Designing an antibody Fv against a Paenibacillaceae cupin

One glutamate stands out on this target, a negative charge on a strand beside a patch of aromatic and aliphatic side chains. The target is a cupin domain-containing protein from Paenibacillaceae, possibly a single domain of it, and the binder is an antibody Fv.

Target: MYLLFPFDPQILMEIFTIELGPGGSYCSSPHNEGVQEYITVVAGSFAIKLKGEEYALEEGQAIRFAGNISYCYMNPSDQAATIQVIMHYPDA

Starting design: VH: QVQLQESGPGLVKPSETLSLTCTVSGYEFDGDDLFGWIRQPPGKGLEWIGSINVNGLRLYNPSLKTRVTISVDTSKNQFSLKLSSVTAADTAVYYCARGEPLEADDDEHYRYGLDIWGQGTMVTVSS VL: QSALTQPPSASGSPGQSVTISCTGTSSGIIRYRYISWYQQHPGKAPKLMIYEDSHRPSGVPDRFSGSKSGNTASLTVSGLQAEDEADYYCSSQTPFFRQVFGGGTKLTVL

Modelled complex:
Amino acid sequence: MYLLFPFDPQILMEIFTIELGPGGSYCSSPHNEGVQEYITVVAGSFAIKLKGEEYALEEGQAIRFAGNISYCYMNPSDQAATIQVIMHYPDA
Amino acid sequence: QVQLQESGPGLVKPSETLSLTCTVSGYEFDGDDLFGWIRQPPGKGLEWIGSINVNGLRLYNPSLKTRVTISVDTSKNQFSLKLSSVTAADTAVYYCARGEPLEADDDEHYRYGLDIWGQGTMVTVSS
Amino acid sequence: QSALTQPPSASGSPGQSVTISCTGTSSGIIRYRYISWYQQHPGKAPKLMIYEDSHRPSGVPDRFSGSKSGNTASLTVSGLQAEDEADYYCSSQTPFFRQVFGGGTKLTVL
């Protein structure tokens, strides 16, 4: 939904809050090599598809993965979902 | 074949809400397509306002986020912009644009440039 | 929050090459972004010339090329022609398709 903390060149992070409507999905292209992505489920149901494997998360659960692959966010439910995403960038 | 067309009032009074619609033709909305609003004050550069997809992803420029709402009506192939509490600083040409459609040959085709733009519509904020 | 810096103007004679730079105001940010370039003639909508740092959409001549090194992206226009006179904008595509535009460079063909 919106940027929570913009890119910080000292700590190499960006932080987002994202809402997915019922049955919603978003697929992302690979980010740069070395990017790490952390997702926490703030509210509702959420799933992520990584390399053909689907990982379901309940409220309060989290996942970390290397963001240099394609992936899809999914809300399989009929209720809105809210996630918080941390992008951590590699040092030069 | 895909075309975008902006519509809405060309004149808006200060403190009121600017309201624009982008009609998409030659293409039906699909969940991965990303649509954006961009504006350009006369003689100045481009400013991204926000983007949306039909699955509820909404992104707003932080400098505008308290005043911006973008919505979609899939039954009409339209998305809209509302910008509240306008001032003379909001006078600009407003464009809608689409990110290039995804190709599913492999996972690496979800990269976007704004490849299709509307013609733009001038909105003047004046009393 | 991060801005992209472009020179306000550039110029060249017909047949020459001109390079327009796009530098991130935050150190290192360009490294983590995909850069696009847009051409805009007066009174017209912008046209996508380069995406993903160096790729040309179908129909864009190969005399337009993009590159990126460190915190700077570059658009090079070779074989300069009169119709290349326009404003050029770089844009950063951040995660989740957020757009940041540079301030624009007016290219003049002498």

Every structure and every verdict on binding here comes from computation, not experiment. Residues are numbered sequentially along each chain, not by an antibody scheme.

At the start, the target's glutamate, E14, forms salt bridges with light-chain R33 and R98. Light-chain F96 lies against target F16, I18, Y26, Y73 and V85, while CDR-L1 covers target F7, Y89 and P90. Heavy-chain CDR-H2 meets target M1 and G24 to Y26. Each mutant is made from and compared with the current lead, initially this design.

1. Q: What does heavy-chain H109->K do in CDR-H3? A: The mutant ties with the current lead in silico and is not kept. Histidine and lysine both only graze target S29, which suggests that this position contributes little to the interface.

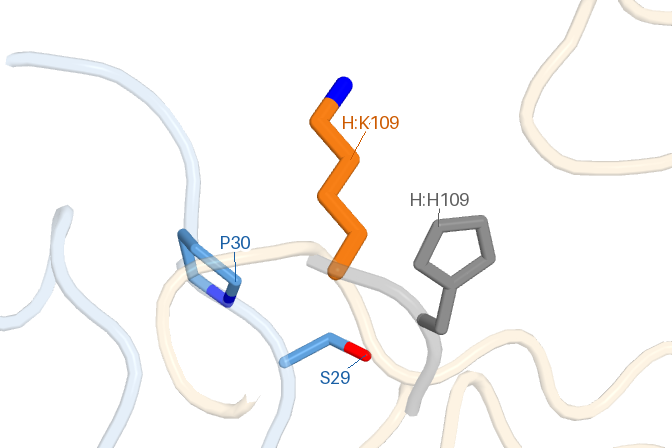
Heavy-chain H109->K near target S29 and P30, with the old side chain gray, the new one orange and target residues blue, as in all close-ups. Each close-up shows one of several predicted models, with close polar atoms joined by dashes; the description keeps to bonds found in a majority of the models.

2. Q: How does its neighbor, heavy-chain Y110->N, fare? A: In silico it comes out level, so the lead stays. The tyrosine brushes target S29, and the asparagine brushes S29 and P30. With so little contact, the ring apparently has little to lose in this design.

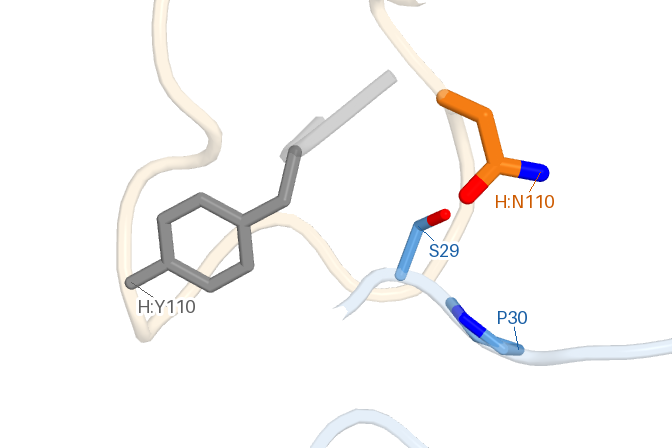
Heavy-chain Y110->N by target S29 and P30, with the old binder overlaid on the new pose.

3. Q: What follows from lengthening a CDR-H3 acid with heavy-chain D107->E? A: There is no real change in silico, and the mutation is dropped. The backbone of D107 hydrogen-bonds to target S70, whereas the glutamate makes no lasting contact. Elsewhere, heavy-chain R58 gains a backbone hydrogen bond with target M1, so the first bond may be dispensable or offset.

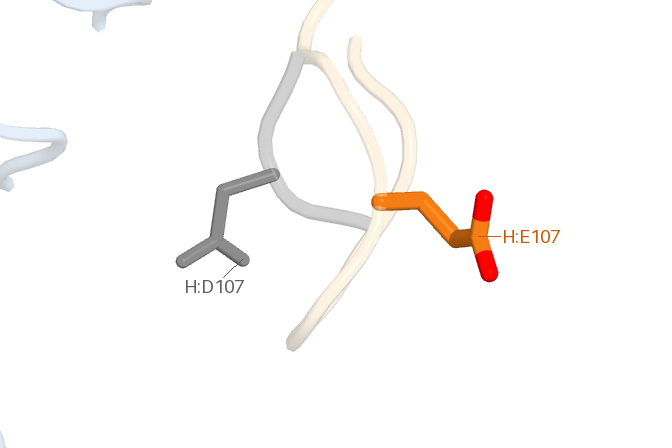
Heavy-chain D107->E, with the old binder overlaid on the new pose and no target residue near enough to draw.

4. Q: What happens with light-chain F96->M in CDR-L3? A: It matches the current lead in silico without replacing it. Methionine keeps the packing against target F16, I18, Y26 and Y73, loses V85 and reaches M1. A flexible nonpolar chain seems able to cover this patch about as well as a ring.

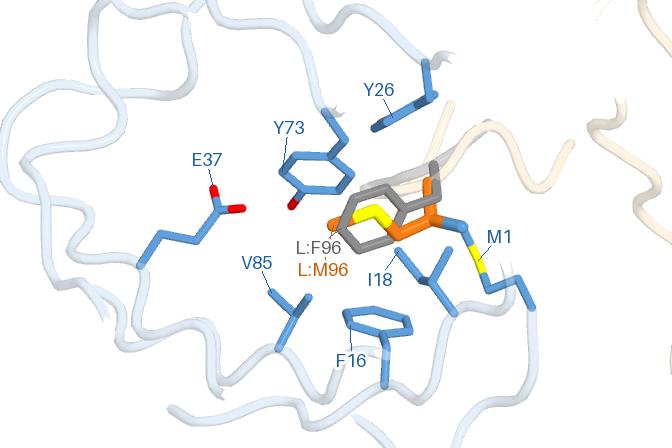
Light-chain F96->M among target M1, F16, I18, Y26, E37, Y73 and V85.

5. Q: What comes of combining heavy-chain N55->F and L59->S with light-chain R33->F? A: This mutant outperforms the current lead in silico by a wide margin and takes its place. In CDR-H2, F55 gives up asparagine's hydrogen bond to target S25 and lies against G24 and S25, while heavy-chain N53 gains a bond to the S25 backbone. Heavy-chain S59 largely lets go of target M1, which now meets the heavy-chain R58 backbone and light-chain R98. In CDR-L1, F33 trades arginine's salt bridge to target E14 and hydrogen bond to Y89 for packing on Y89. Burying flat rings may pay better than those polar contacts, but no single mutation can take the credit.

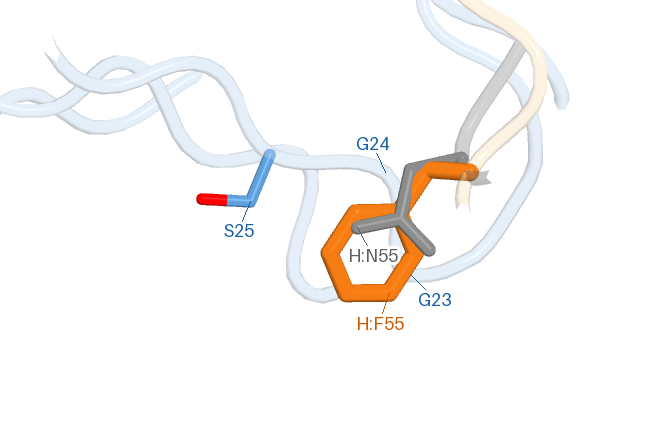
Heavy-chain N55->F beside target G23, G24 and S25.

6. Q: How do heavy-chain Y112->P and light-chain Y32->G and F33->I do together? A: They underperform in silico and are discarded. In CDR-H3, proline loses the tyrosine's hydrogen bond to target S28 and its packing on S29. Light-chain G32 gives up target F7, L12, Y89 and P90, only skimming H31 and N32, and light-chain I33 has no stable contact. Stripping so much packing probably explains the decline, though the blame cannot be divided.

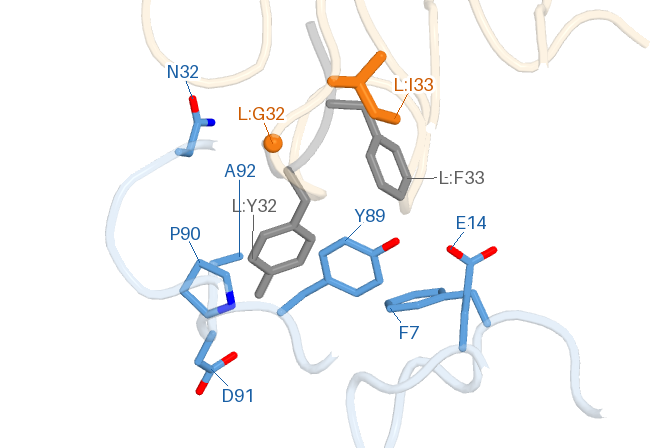
Light-chain Y32->G and F33->I with target F7, E14, N32, Y89, P90, D91 and A92.

7. Q: What is the effect of heavy-chain R58->T in CDR-H2? A: It outperforms in silico and becomes the current lead. Both residues make the same backbone-to-backbone hydrogen bond with target M1, and light-chain P95 now packs against target M87. Threonine favors extended backbones and may steady this segment, but its own contacts do not explain the gain.

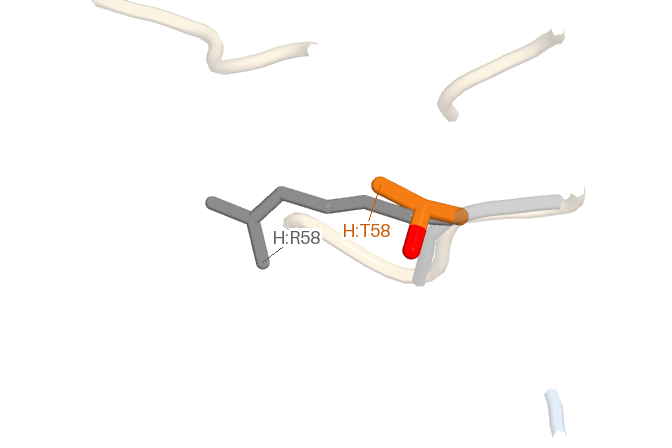
Heavy-chain R58->T, with no target residue near enough to draw.

8. Q: Where does light-chain R98->K, in CDR-L3, leave the design? A: The mutant underperforms in silico, so arginine stays. Lysine keeps the salt bridge to target E14 and the packing on M1 and F16, leaving no obvious loss. Arginine's broad, flat guanidinium group may pair better with a carboxylate and lie better beside a ring.

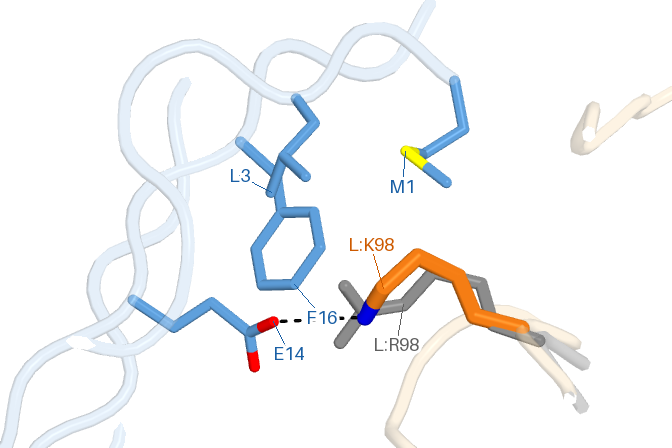
Light-chain R98->K with target M1, L3, E14 and F16.

9. Q: What does light-chain S27->A do in CDR-L1? A: The result is a draw in silico, and the lead is unchanged. Serine only just reaches target P9, and alanine makes no consistent contact. The hydroxyl appears unimportant at this edge of the site.

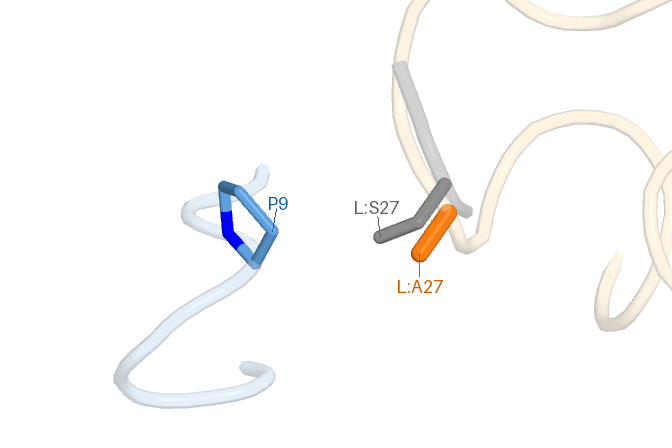
Light-chain S27->A near target P9.

10. Q: And the next position along, light-chain G28->M? A: It performs on a par with the current lead in silico and is set aside. Glycine hardly meets target F7, while methionine packs on F7 and Y89. However, light-chain Y32 loses its packing on F7 and its backbone hydrogen bond to target N32. The new contacts may simply displace existing ones.

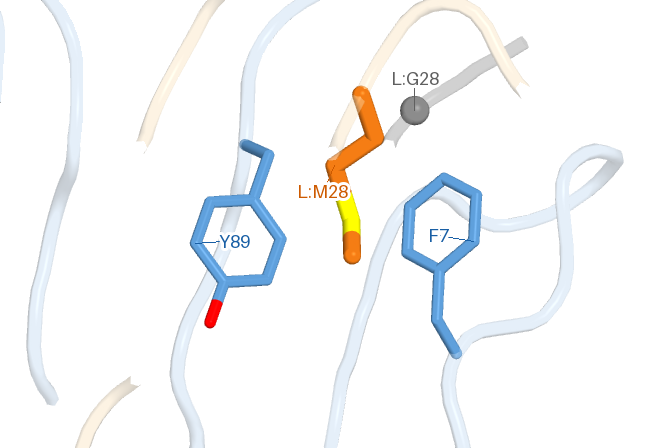
Light-chain G28->M beside target F7 and Y89.

11. Q: How does heavy-chain L57->Y fare in CDR-H2? A: In silico it underperforms, and leucine is retained. Leucine rests on target Y26, and tyrosine extends that contact to M1 and I18. More contact is not always a better fit: the larger ring or its hydroxyl may sit awkwardly here, though the contacts alone do not show why.

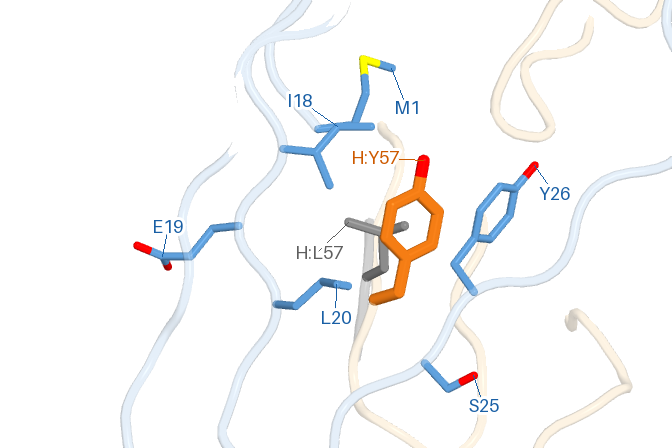
Heavy-chain L57->Y with target M1, I18, E19, L20, S25 and Y26.

12. Q: What happens when heavy-chain L102->D puts a charge into CDR-H3? A: The mutant holds even in silico and is not adopted. Leucine packs against target C27, whereas aspartate only grazes S29. That packing seems to be worth little, perhaps because the spot is open to water.

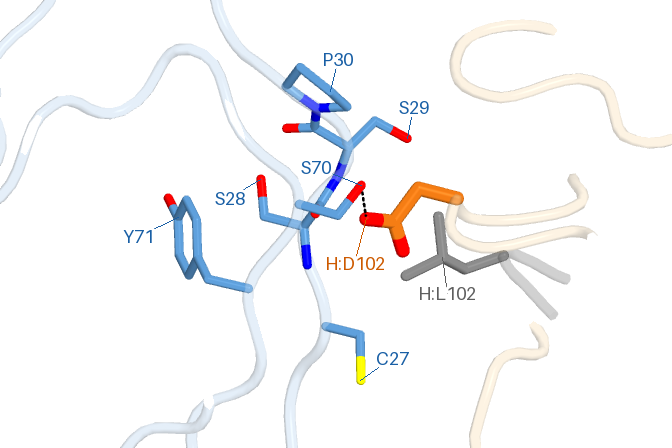
Heavy-chain L102->D with target C27, S28, S29, P30, S70 and Y71.

13. Q: What does light-chain R98->E do? A: It underperforms the current lead severely in silico and is rejected. The salt bridge to target E14 and the packing on M1 disappear, leaving faint contact with L3 and F16. Placing an acid near E14 probably turns attraction into repulsion, which fits the smaller penalty for lysine.

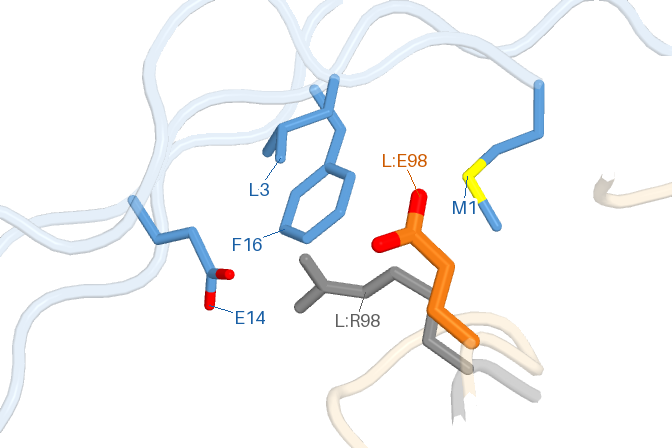
Light-chain R98->E with target M1, L3, E14 and F16.

14. Q: How does light-chain P95->D play out in CDR-L3? A: This one underperforms in silico, so proline remains. Proline packs on target H31 and M87, while aspartate hydrogen-bonds to S28 and H31. Nearby, light-chain F96 loses target V85, light-chain R98 loses its packing on F16, and light-chain Y32 loses its bond to N32. Proline's rigid, nonpolar ring likely helps position its neighbors, a job the new hydrogen bonds do not replace.

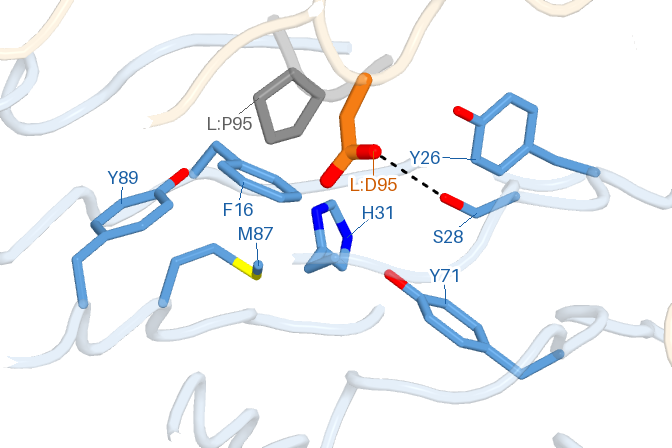
Light-chain P95->D with target F16, Y26, S28, H31, Y71, M87 and Y89.

15. Q: What results from heavy-chain F55->L and L57->V with light-chain F97->L? A: The mutant underperforms by a large margin in silico, and none of these mutations is kept. Heavy-chain L55 holds target S25 but loses G24, and heavy-chain V57 touches M1, L20 and S25 as well as Y26. Light-chain L97, in CDR-L3, still packs on target Y26, while light-chain R98 loses M1. Smaller side chains may fit this stretch less snugly, but their separate effects are unknown.

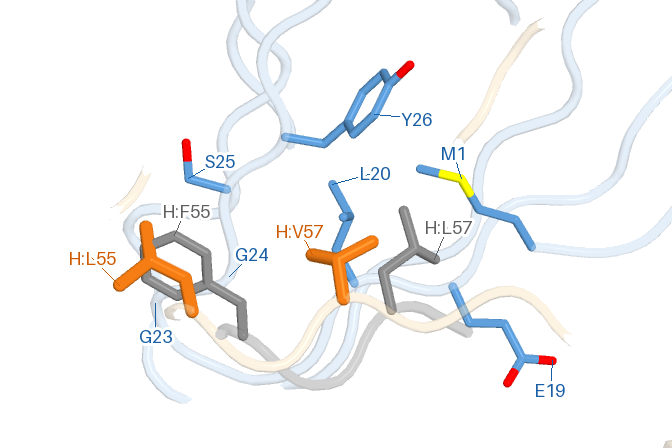
Heavy-chain L57->V and F55->L with target M1, E19, L20, G23, G24, S25 and Y26.

16. Q: What about light-chain Y32->I in CDR-L1? A: It outperforms the current lead in silico and is carried forward. Isoleucine keeps the packing on target F7 and Y89 and the backbone hydrogen bond to N32, but gives up L12 and P90. Light-chain R31 takes over the hydrogen bond to the target P90 backbone, and light-chain S26 and I29 gain packing on target P9 and F7, respectively. A compact nonpolar side chain may let the loop settle while preserving packing that glycine lacked in mutant 6.

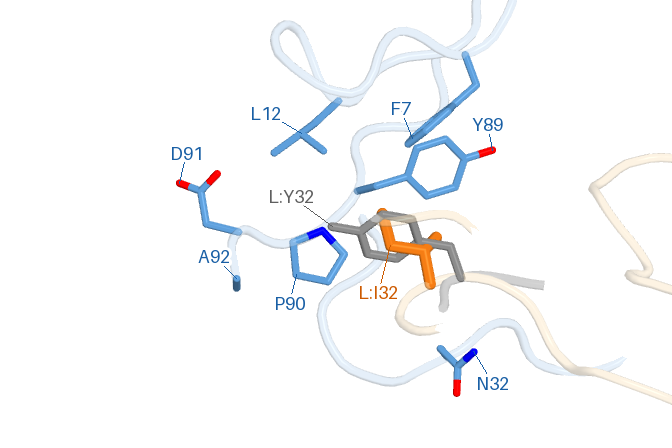
Light-chain Y32->I with target F7, L12, N32, Y89, P90, D91 and A92.

17. Q: How do heavy-chain L57->Y and Y112->T combine with light-chain F96->I? A: In silico they underperform sharply, and the lead stands. Heavy-chain Y57 packs on target Y26, as leucine does. Heavy-chain T112 loses the tyrosine's packing on target S29 and its hydrogen bond to the P30 backbone. Light-chain I96 no longer reaches target V85, and light-chain R98 comes off F16. L57->Y was already unfavorable alone, and methionine at light-chain 96 lost V85 harmlessly, so the drop cannot be pinned on that contact.

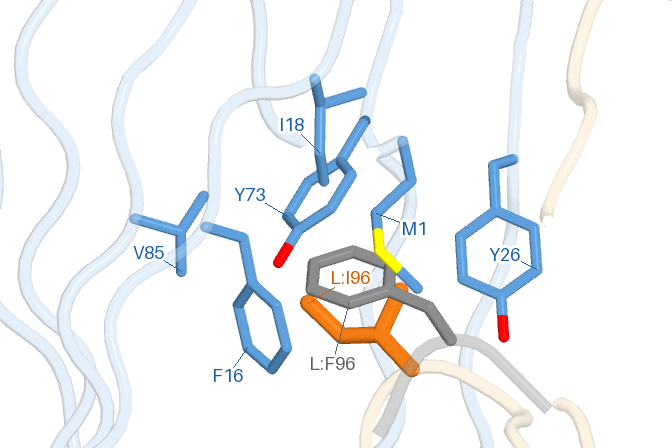
Light-chain F96->I with target M1, F16, I18, Y26, Y73 and V85.

18. Q: What does light-chain R98->K do now that light-chain I32 is in place? A: It again underperforms in silico and is left behind. Lysine keeps the salt bridge to target E14 and the packing on F16 but loses M1, and heavy-chain L102 slips off target C27 and S29. Since lysine also fell short when it kept M1, arginine's shape probably matters along with its charge.

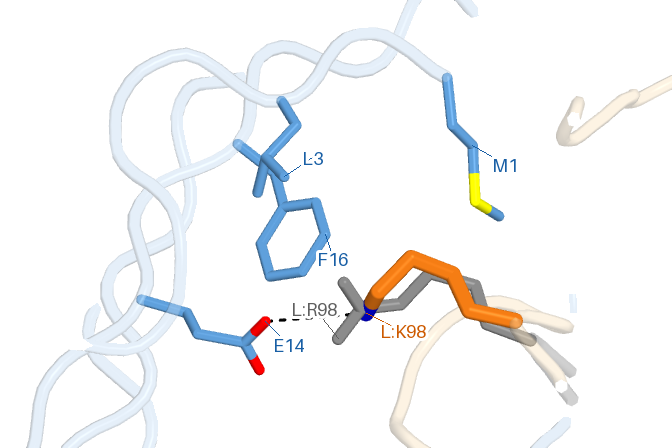
Light-chain R98->K in the I32 background, with target M1, L3, E14 and F16.

The best design overall is mutant 16, which carries heavy-chain N55->F, R58->T and L59->S with light-chain Y32->I and R33->F. It far outperforms the starting design in silico, and its interface is predicted with confidence.

Final design: VH: QVQLQESGPGLVKPSETLSLTCTVSGYEFDGDDLFGWIRQPPGKGLEWIGSINVFGLTSYNPSLKTRVTISVDTSKNQFSLKLSSVTAADTAVYYCARGEPLEADDDEHYRYGLDIWGQGTMVTVSS VL: QSALTQPPSASGSPGQSVTISCTGTSSGIIRIFYISWYQQHPGKAPKLMIYEDSHRPSGVPDRFSGSKSGNTASLTVSGLQAEDEADYYCSSQTPFFRQVFGGGTKLTVL

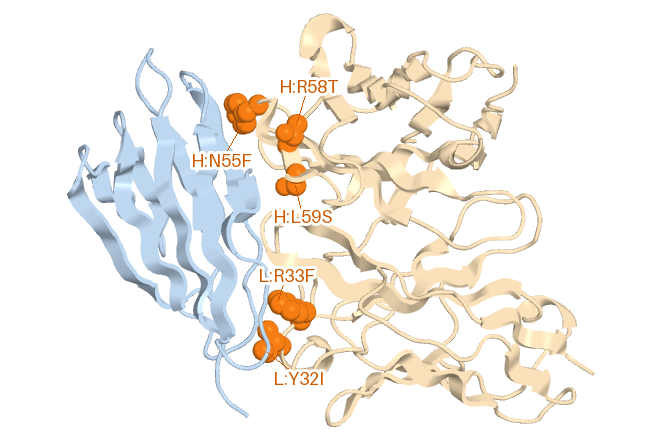
The final complex, with the target pale blue, the binder pale orange and side chains that differ from the start as orange spheres.

What does this target want from a binder? The predictions favor arginine at light-chain 98, pairing with target E14 and lying against M1 and F16. Beside it they favor proline at light-chain 95, against target H31 and M87, and a large nonpolar residue, phenylalanine or methionine, at light-chain 96 on the patch around target F16, I18 and Y26. Target F7 and Y89 are best covered by isoleucine at light-chain 32, alongside phenylalanine at 33.

On the heavy chain, the favored design places phenylalanine at 55 over target G24 and S25, leucine at 57 on Y26, threonine at 58 with its backbone bonded to M1, and tyrosine at 112 by S29 and P30. Support for heavy-chain F55, S59 and Y112 and for light-chain F33 comes only from combined mutations.

The predictions disfavor lysine and especially glutamate at light-chain 98, aspartate at light-chain 95, tyrosine at heavy-chain 57, and shrinking several contacting aromatics at once. The single mutations tried at heavy-chain 102, 107, 109 and 110 and light-chain 27 and 28 make little difference to predicted binding.